User: How can a binder grip an exposed β-strand where aromatic side chains sit among acidic ones? The target is a bacterial GyrI-like small molecule binding domain protein, and the binder is a nanobody.

Target: METIVIKLNPELLENPDLDLRYTVPDRIEELSDKKIMDNGYDYLEGQNNPIGIWMKTESAEQNYQFIIDMLKKEMFLENDLSKSAEIYISKSDCDELENCKKVYPL

Starting nanobody: QLQLVESGGGLVQAGGSMRLSCAASGSISGKYMGWHRQAPGKQRELVAAILGGDTDYDDSVKGRFTISRDNTKNTVYLQMNSLKVEDTAVYYCARITYRKGGKVYWGQGTQVTVSS

A model of the two together, with the target as the first chain:
């Protein structure tokens, strides 16, 4: 399984809501027909405890654009996540964000 | 895997103080860390937790125990003051993550014995 991480910084959110840890991965899993599945969340290094939403998929390189497109079309708990989210990928089951490649924003 | 090693336990007189240390094999910056304890015949219970600068305590230790961290030394501390016989337990350092179905990664524990 390959890795996609969606990083959310609470300071950049219009409506900081911890339920994003659940609603974002649930919606992605639903719309991708489980091609991109929830792999839990964790806190990341940085000011104000950024949140990493970790997802697993067969091909991160083939699937991360789907997430970007979805974030541009939908609001999540009154947040436009396309304006503040970062997306990272890895070809492995990556455990640390520093070992992943940032793919959004460019 | 992040490895956790506790130290600083031992025998202490009631009313005394003790400081536990938890050395991590890698970075703890940004990670959810905690101290748990287990008395003989009882379930392991959360004592204190720390995430960034935010701390949380079990009511039984609030005001007596202080959790802290030193990210440059990859070390978590538990300062225990006004110790009671009821604080006697094995104390475990913990790394808590909600990835991969939720995990707690434990150290091997350090014994704290409070004598009357």
């Amino acid at each position: 399984m390959e890795t996609i991480v969606i990083k959310l910084n609470p300071e950049l959110l219009e409506n900081p809501d911890l339920d994003l840890r659940y609603t974002v991965p649930d919606r992605i899993e639903e719309l991708s027909d489980k091609k991109i599945m929830d792999n839990g969340y964790d806190y990341l290094e940085g000011q104000n405890n950024p949140i990493g939403i970790w997802m697993k998929t067969e091909s991160a390189e083939q699937n991360y654009q789907f997430i970007i497109d979805m974030l541009k079309k939908e609001m999540f708990l009154e947040n436009d996540l396309s304006k503040s989210a970062e997306i990272y990928i890895s070809k492995s089951d990556c455990d640390e964000l520093e070992n992943c490649k940032k793919v959004y924003p460019l | 895997q992040l490895q956790l090693v506790e130290s600083g336990g031992g025998l202490v007189q009631a009313g005394g103080s003790m400081r536990l240390s938890c050395a991590a094999s890698g970075s703890i910056s940004g990670k959810y860390m905690g101290w748990h304890r287990q008395a003989p015949g009882k379930q392991r219970e959360l004592v204190a937790a720390i995430l960034g600068g935010d701390t949380d305590y079990d009511d039984s230790v609030k005001g007596r125990f202080t959790i802290s961290r030193d990210n440059t030394k990859n070390t978590v501390y538990l300062q225990m003051n006004s110790l009671k016989v009821e604080d006697t337990a094995v104390y475990y350092c913990a790394r808590i993550t909600y990835r991969k179905g939720g995990k707690v990664y434990w150290g091997q524990g350090t014994q704290v014995t409070v004598s009357s």

Advisor: It has to make up for the water it displaces from backbone groups and carboxylates while fitting against the rings. The site includes target strand residues N39 to Y43 and W54, with loops carrying E45, N49, D95 and E96. Numbering is sequential along each chain, without an antibody scheme. All structures here are computed, and binding effects are predicted from them rather than measured.

User: The first trial is K100P in CDR3. Binder K100 makes a backbone hydrogen bond with target N39 and salt bridges with D93 and D95. What happens?

Advisor: Predicted binding is far weaker, with no reliable pose. Proline lacks an amide hydrogen and restricts the backbone, so it probably disrupts pairing with the target strand.

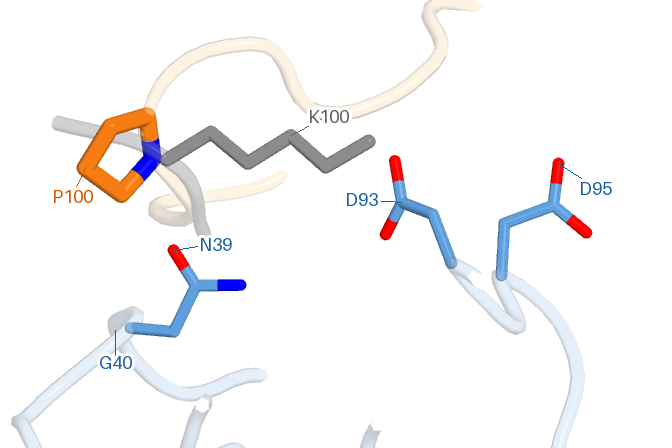
K100P near target N39, D93 and D95, with the old side chain gray, the new one orange and target residues blue. Dashes in these pictures mark polar contacts in a single prediction; the text goes by what most predictions agree on, which may be fewer bonds.

User: What about G30Y, K31V and R99H together? Binder G30 grazes target Y43, L44 and E45, and K31 pairs with E96. Binder R99 bonds to the backbones of target Y41, C94 and D95, packs against Y41, D42 and W54, and forms a salt bridge with D95.

Advisor: The modelled interaction gets much weaker, and the nanobody's placement is uncertain. Valine cannot keep the bridge to target E96, but no single substitution can be blamed.

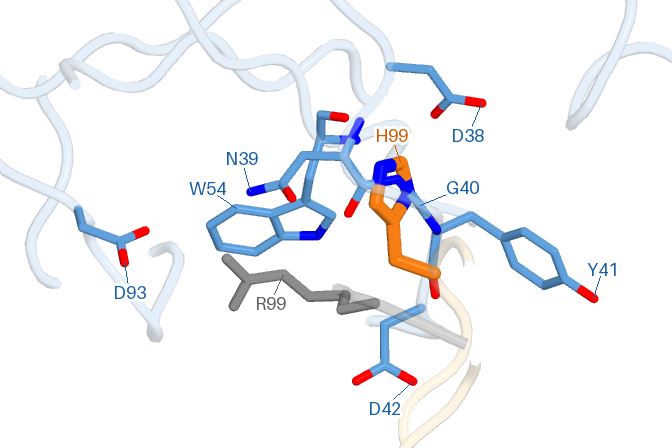
R99H laid onto the earlier design's pose, near target Y41, D42 and W54.

User: And G30E, K31E and R99L, replacing those same contacts?

Advisor: This set is expected to reduce affinity sharply, and no dependable complex emerges. Two new carboxylates near target E45 and E96 could cause repulsion, though the three effects cannot be separated.

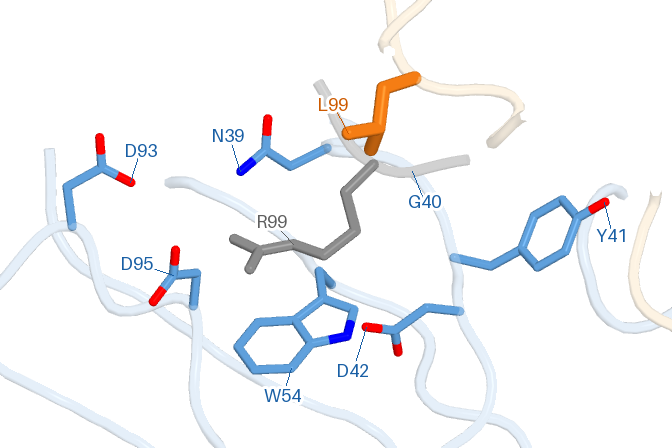
R99L near target Y41, W54 and D95.

User: Binder Y98 pairs its backbone with target Y41 and rests against that residue. What does Y98F do?

Advisor: Predicted binding is stronger, so this becomes the template, the design that further substitutions build on. F98 keeps both contacts and also reaches target Y43, perhaps because a less polar ring suits this aromatic patch. Binder R99 gains a salt bridge to target D93 but loses its bond to C94, while binder K100 gains packing and a salt bridge with target D38.

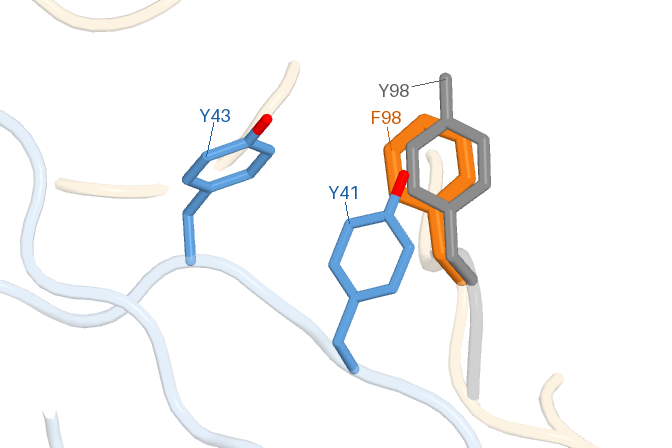
Y98F beside target Y41 and Y43.

User: What if F98S replaces that ring, now lying against target Y41 and Y43?

Advisor: The modelled interaction gets far weaker than the template's, with no settled pose. Serine is probably too small to cover the tyrosines.

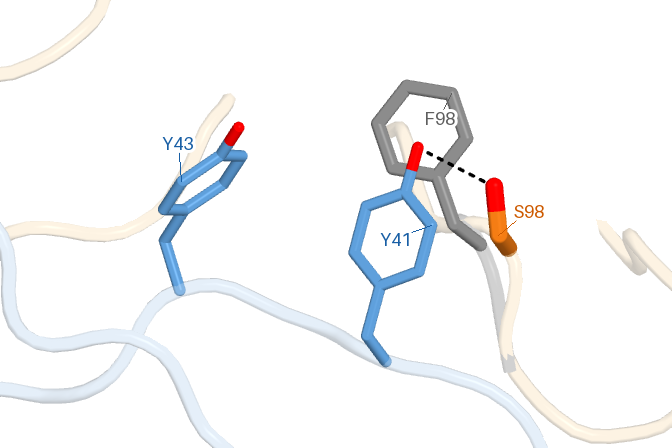
F98S beside target Y41 and Y43.

User: How does R99T fare? In the template, R99 bonds to the backbones of target Y41 and D93, lies against D42 and W54, and forms salt bridges with D93 and D95.

Advisor: It is expected to reduce affinity greatly, and the binder cannot be placed reliably. Short, β-branched threonine may fail to reach target W54, while offering nothing in exchange for the lost charge.

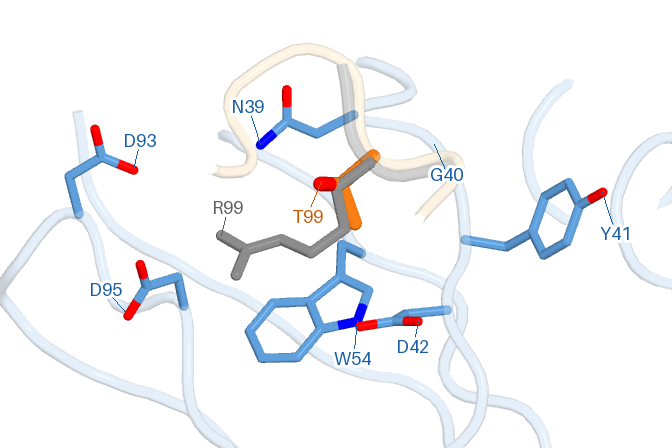
R99T near target D42, W54, D93 and D95.

User: Consider S27T, Y32G and R99N. Binder S27 brushes target E45, Y32 leans on target Y43, and R99 has the contacts just described.

Advisor: Predicted binding is much weaker, without a trustworthy pose. Shrinking binder positions 32 and 99 plausibly removes packing, though their shares are unknown.

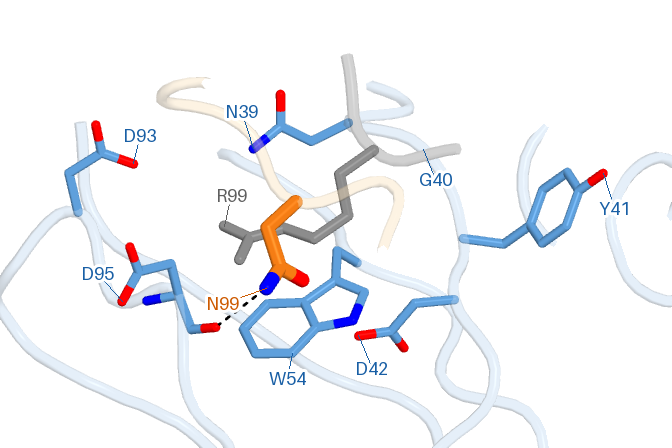
R99N near target Y41, W54 and D95.

User: What of S29R, F98N and K100L? Binder S29 touches and hydrogen-bonds to target E45, and F98 covers Y41 and Y43. Binder K100 has its salt bridge to target D38 and backbone bond to N39.

Advisor: Together they make the modelled interaction far weaker, leaving the pose unresolved. Losing the ring may contribute, but the other substitutions could matter as much.

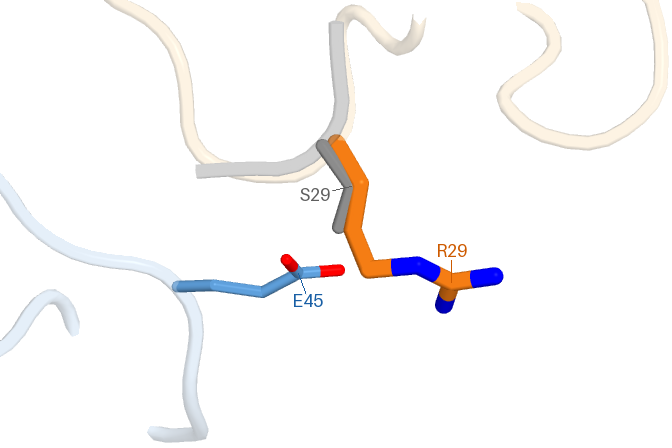
S29R laid onto the earlier design's pose, beside target E45.

User: And Y32L, K100G and G102L? Binder Y32 contacts target Y43, K100 engages D38 and N39, and G102 has no lasting target contact.

Advisor: The combination is expected to enhance affinity, and all three enter the template. L32 still meets target Y43, G100 keeps the backbone bond to target N39, and L102 finds no steady partner. The contacts with target D38 disappear, as do binder F98's contact with Y43 and R99's bridge to D93. The contacts do not explain the gain, but the lysine side chain is evidently dispensable in this setting.

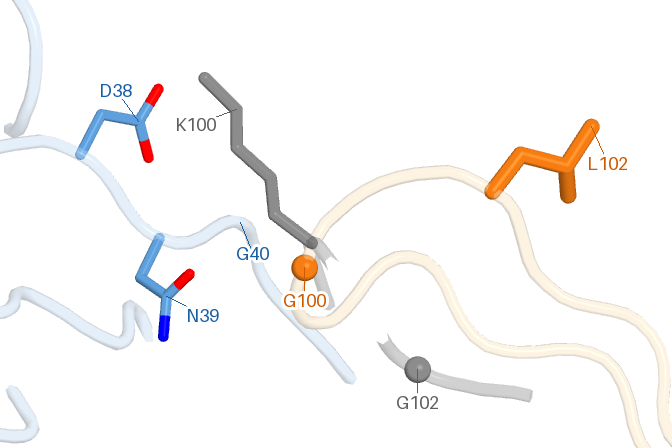
K100G and G102L with target D38, N39 and G40.

User: Binder R99 now lies against target W54 and D95, with a salt bridge to D95 and a backbone bond to Y41. What does R99L do alone?

Advisor: The modelled interaction gets stronger, and L99 joins the template. It keeps the backbone bond and nestles against target N39, W54 and D95. Nonpolar packing apparently makes up for the salt bridge, which shorter threonine may not manage. The earlier trial containing R99L had two added glutamates and a different template, so a group's result need not apply to each member.

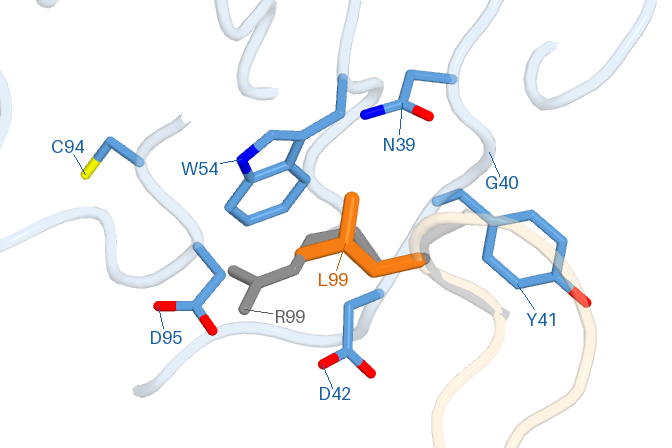
R99L among target N39, Y41, W54 and D95.

User: Binder G30 only skims target Y43, L44 and E45. What about G30I?

Advisor: Predicted binding is far weaker, and no clear pose forms. There may be no room for a bulky side chain, or CDR1 may need a backbone shape that favors glycine.

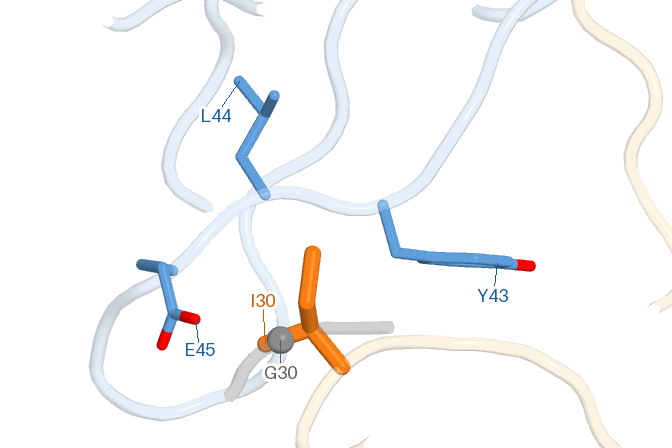
G30I near target Y43, L44 and E45.

User: How about S29N, L51Y and G100L? Binder S29 sits against target E45, L51 in CDR2 against Y43 and N49, and G100 bonds to the N39 backbone.

Advisor: They are expected to reduce affinity substantially, with no convincing arrangement of the complex. Each adds bulk, so crowding is plausible, but it cannot be traced to one position.

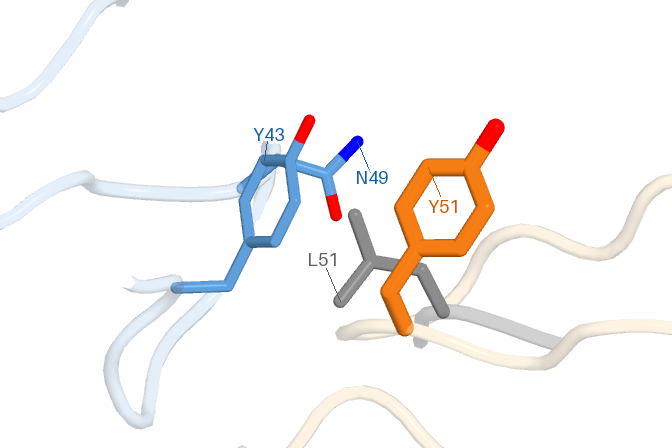
L51Y beside target Y43 and N49.

User: What does G30L do at that light contact with target Y43, L44 and E45?

Advisor: The modelled interaction again gets much weaker, and the pose is uncertain. Leucine lacks isoleucine's β-branch, so the likelier problem is added bulk or the loss of glycine itself. Both earlier combinations that replaced G30 fit this reading.

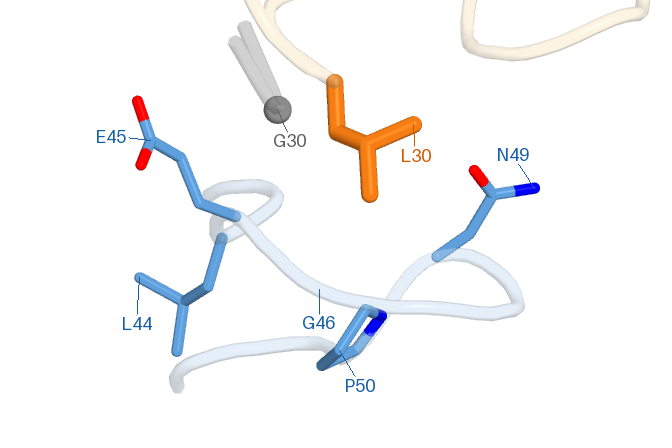
G30L near target L44, E45 and N49.

User: And F98N alone? Binder F98 currently packs against target Y41 and pairs with its backbone.

Advisor: Predicted binding is weaker, so F98 stays. N98 retains the backbone bond and some packing, and adds a hydrogen bond to target Y41. That bond probably repays only part of what the broad ring supplies. Smaller serine, on an earlier template, costs more.

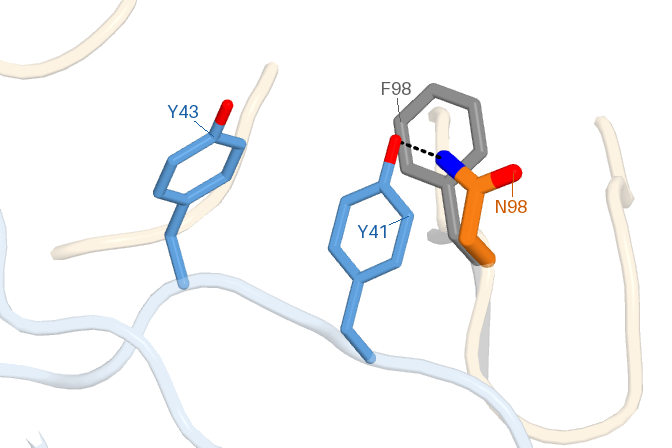
F98N beside target Y41 and Y43.

User: What happens with K31T, L32I and D54H? Binder K31 forms a salt bridge with target E96, L32 now just brushes Y43, and D54 hydrogen-bonds to target N49.

Advisor: The modelled interaction gets far weaker, with no well-defined placement. Two polar contacts are at risk, which may explain it, although no substitution is isolated.

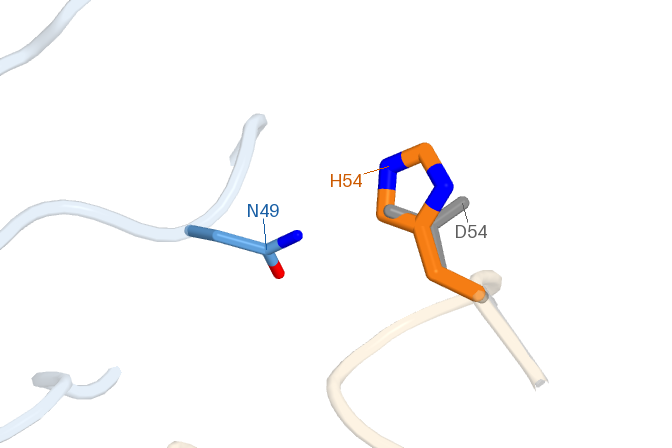
D54H laid onto the earlier design's pose, beside target N49.

User: Binder R95 forms a salt bridge with target D42. How does R95H compare?

Advisor: It is expected to reduce affinity markedly. H95 makes no persistent contact with the target. Histidine is shorter and mostly neutral, so it probably cannot replace arginine's reach and charge.

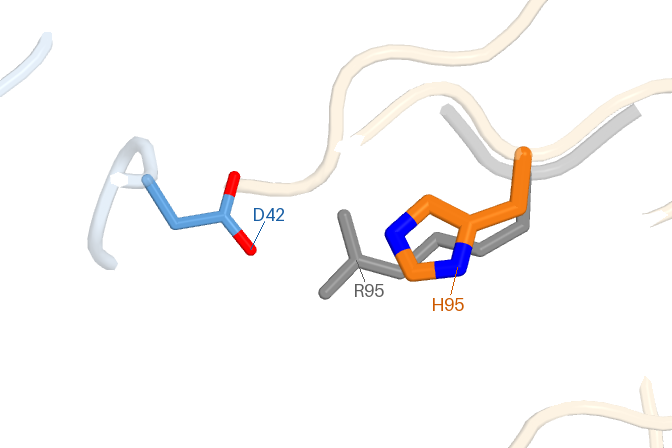
R95H with target D42.

User: Binder T97 hydrogen-bonds to the same target D42. What about T97G?

Advisor: Predicted binding is much weaker, and no pose is reliable. Glycine removes the hydroxyl and may loosen the backbone just before the stretch that pairs with the target.

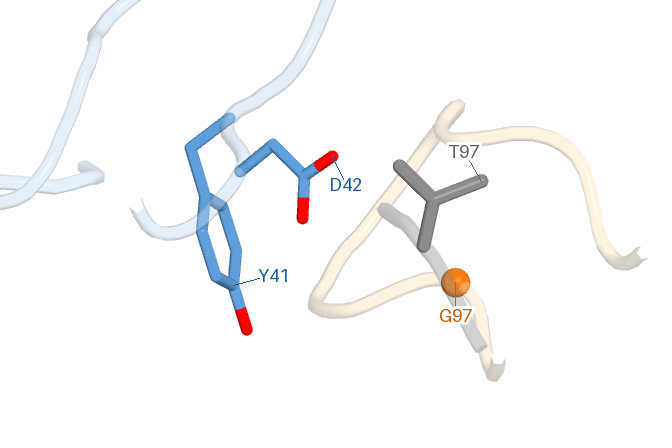
T97G laid onto the earlier design's pose, near target Y41 and D42.

User: And T97P, at that same hydrogen bond to target D42?

Advisor: Here too the modelled interaction gets far weaker, without a credible pose. Flexible glycine and rigid proline both lack the hydroxyl, suggesting that its bond matters, though either could also disturb the backbone.

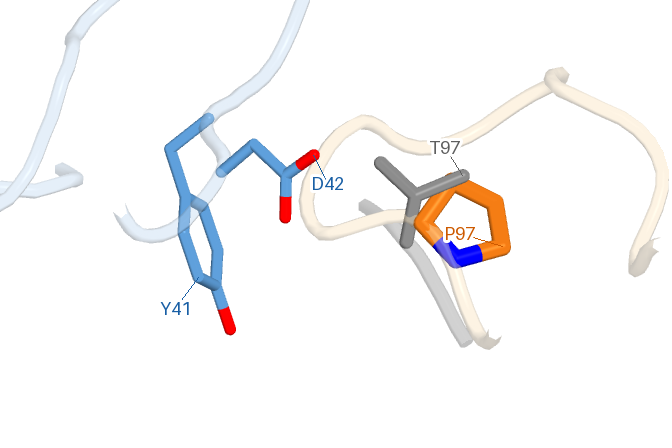
T97P laid onto the earlier design's pose, near target Y41 and D42.

User: Which design is best overall?

Advisor: It is the template carrying Y32L, Y98F, R99L, K100G and G102L. Its predicted binding is far stronger than the starting nanobody's, and its interface is modelled with confidence.

Final nanobody: QLQLVESGGGLVQAGGSMRLSCAASGSISGKLMGWHRQAPGKQRELVAAILGGDTDYDDSVKGRFTISRDNTKNTVYLQMNSLKVEDTAVYYCARITFLGGLKVYWGQGTQVTVSS

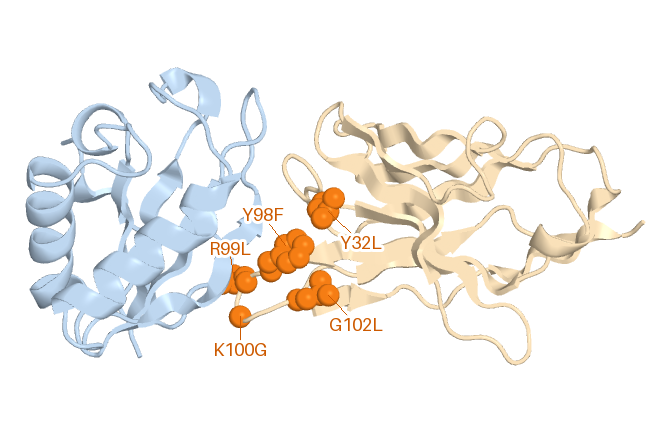
The whole final complex, with the target pale blue, the binder pale orange and side chains that differ from the start as orange spheres.

User: So what does this target want from a binder?

Advisor: The predictions favor a CDR3 that pairs its backbone with the target strand, joining binder positions 98 and 99 to target Y41 and position 100 to target N39. They prefer a nonpolar aromatic ring at 98 and leucine at 99, against target W54. Glycine suffices at 100, though its contribution is not separated from those of L32 and L102.

Positive charge appears useful at particular spots. Target D42 is best served by binder R95 together with the hydroxyl of T97, whereas positions 99 and 100 can do without a charge. Around this core, binder S29 meets target E45, K31 pairs with E96, L51 covers Y43 and N49, and D54 bonds to N49, although these binder positions are varied only in combinations.

The predictions argue against bulk at binder position 30, proline at 97 or 100, glycine at 97, histidine at 95, and small polar side chains at 98 or 99.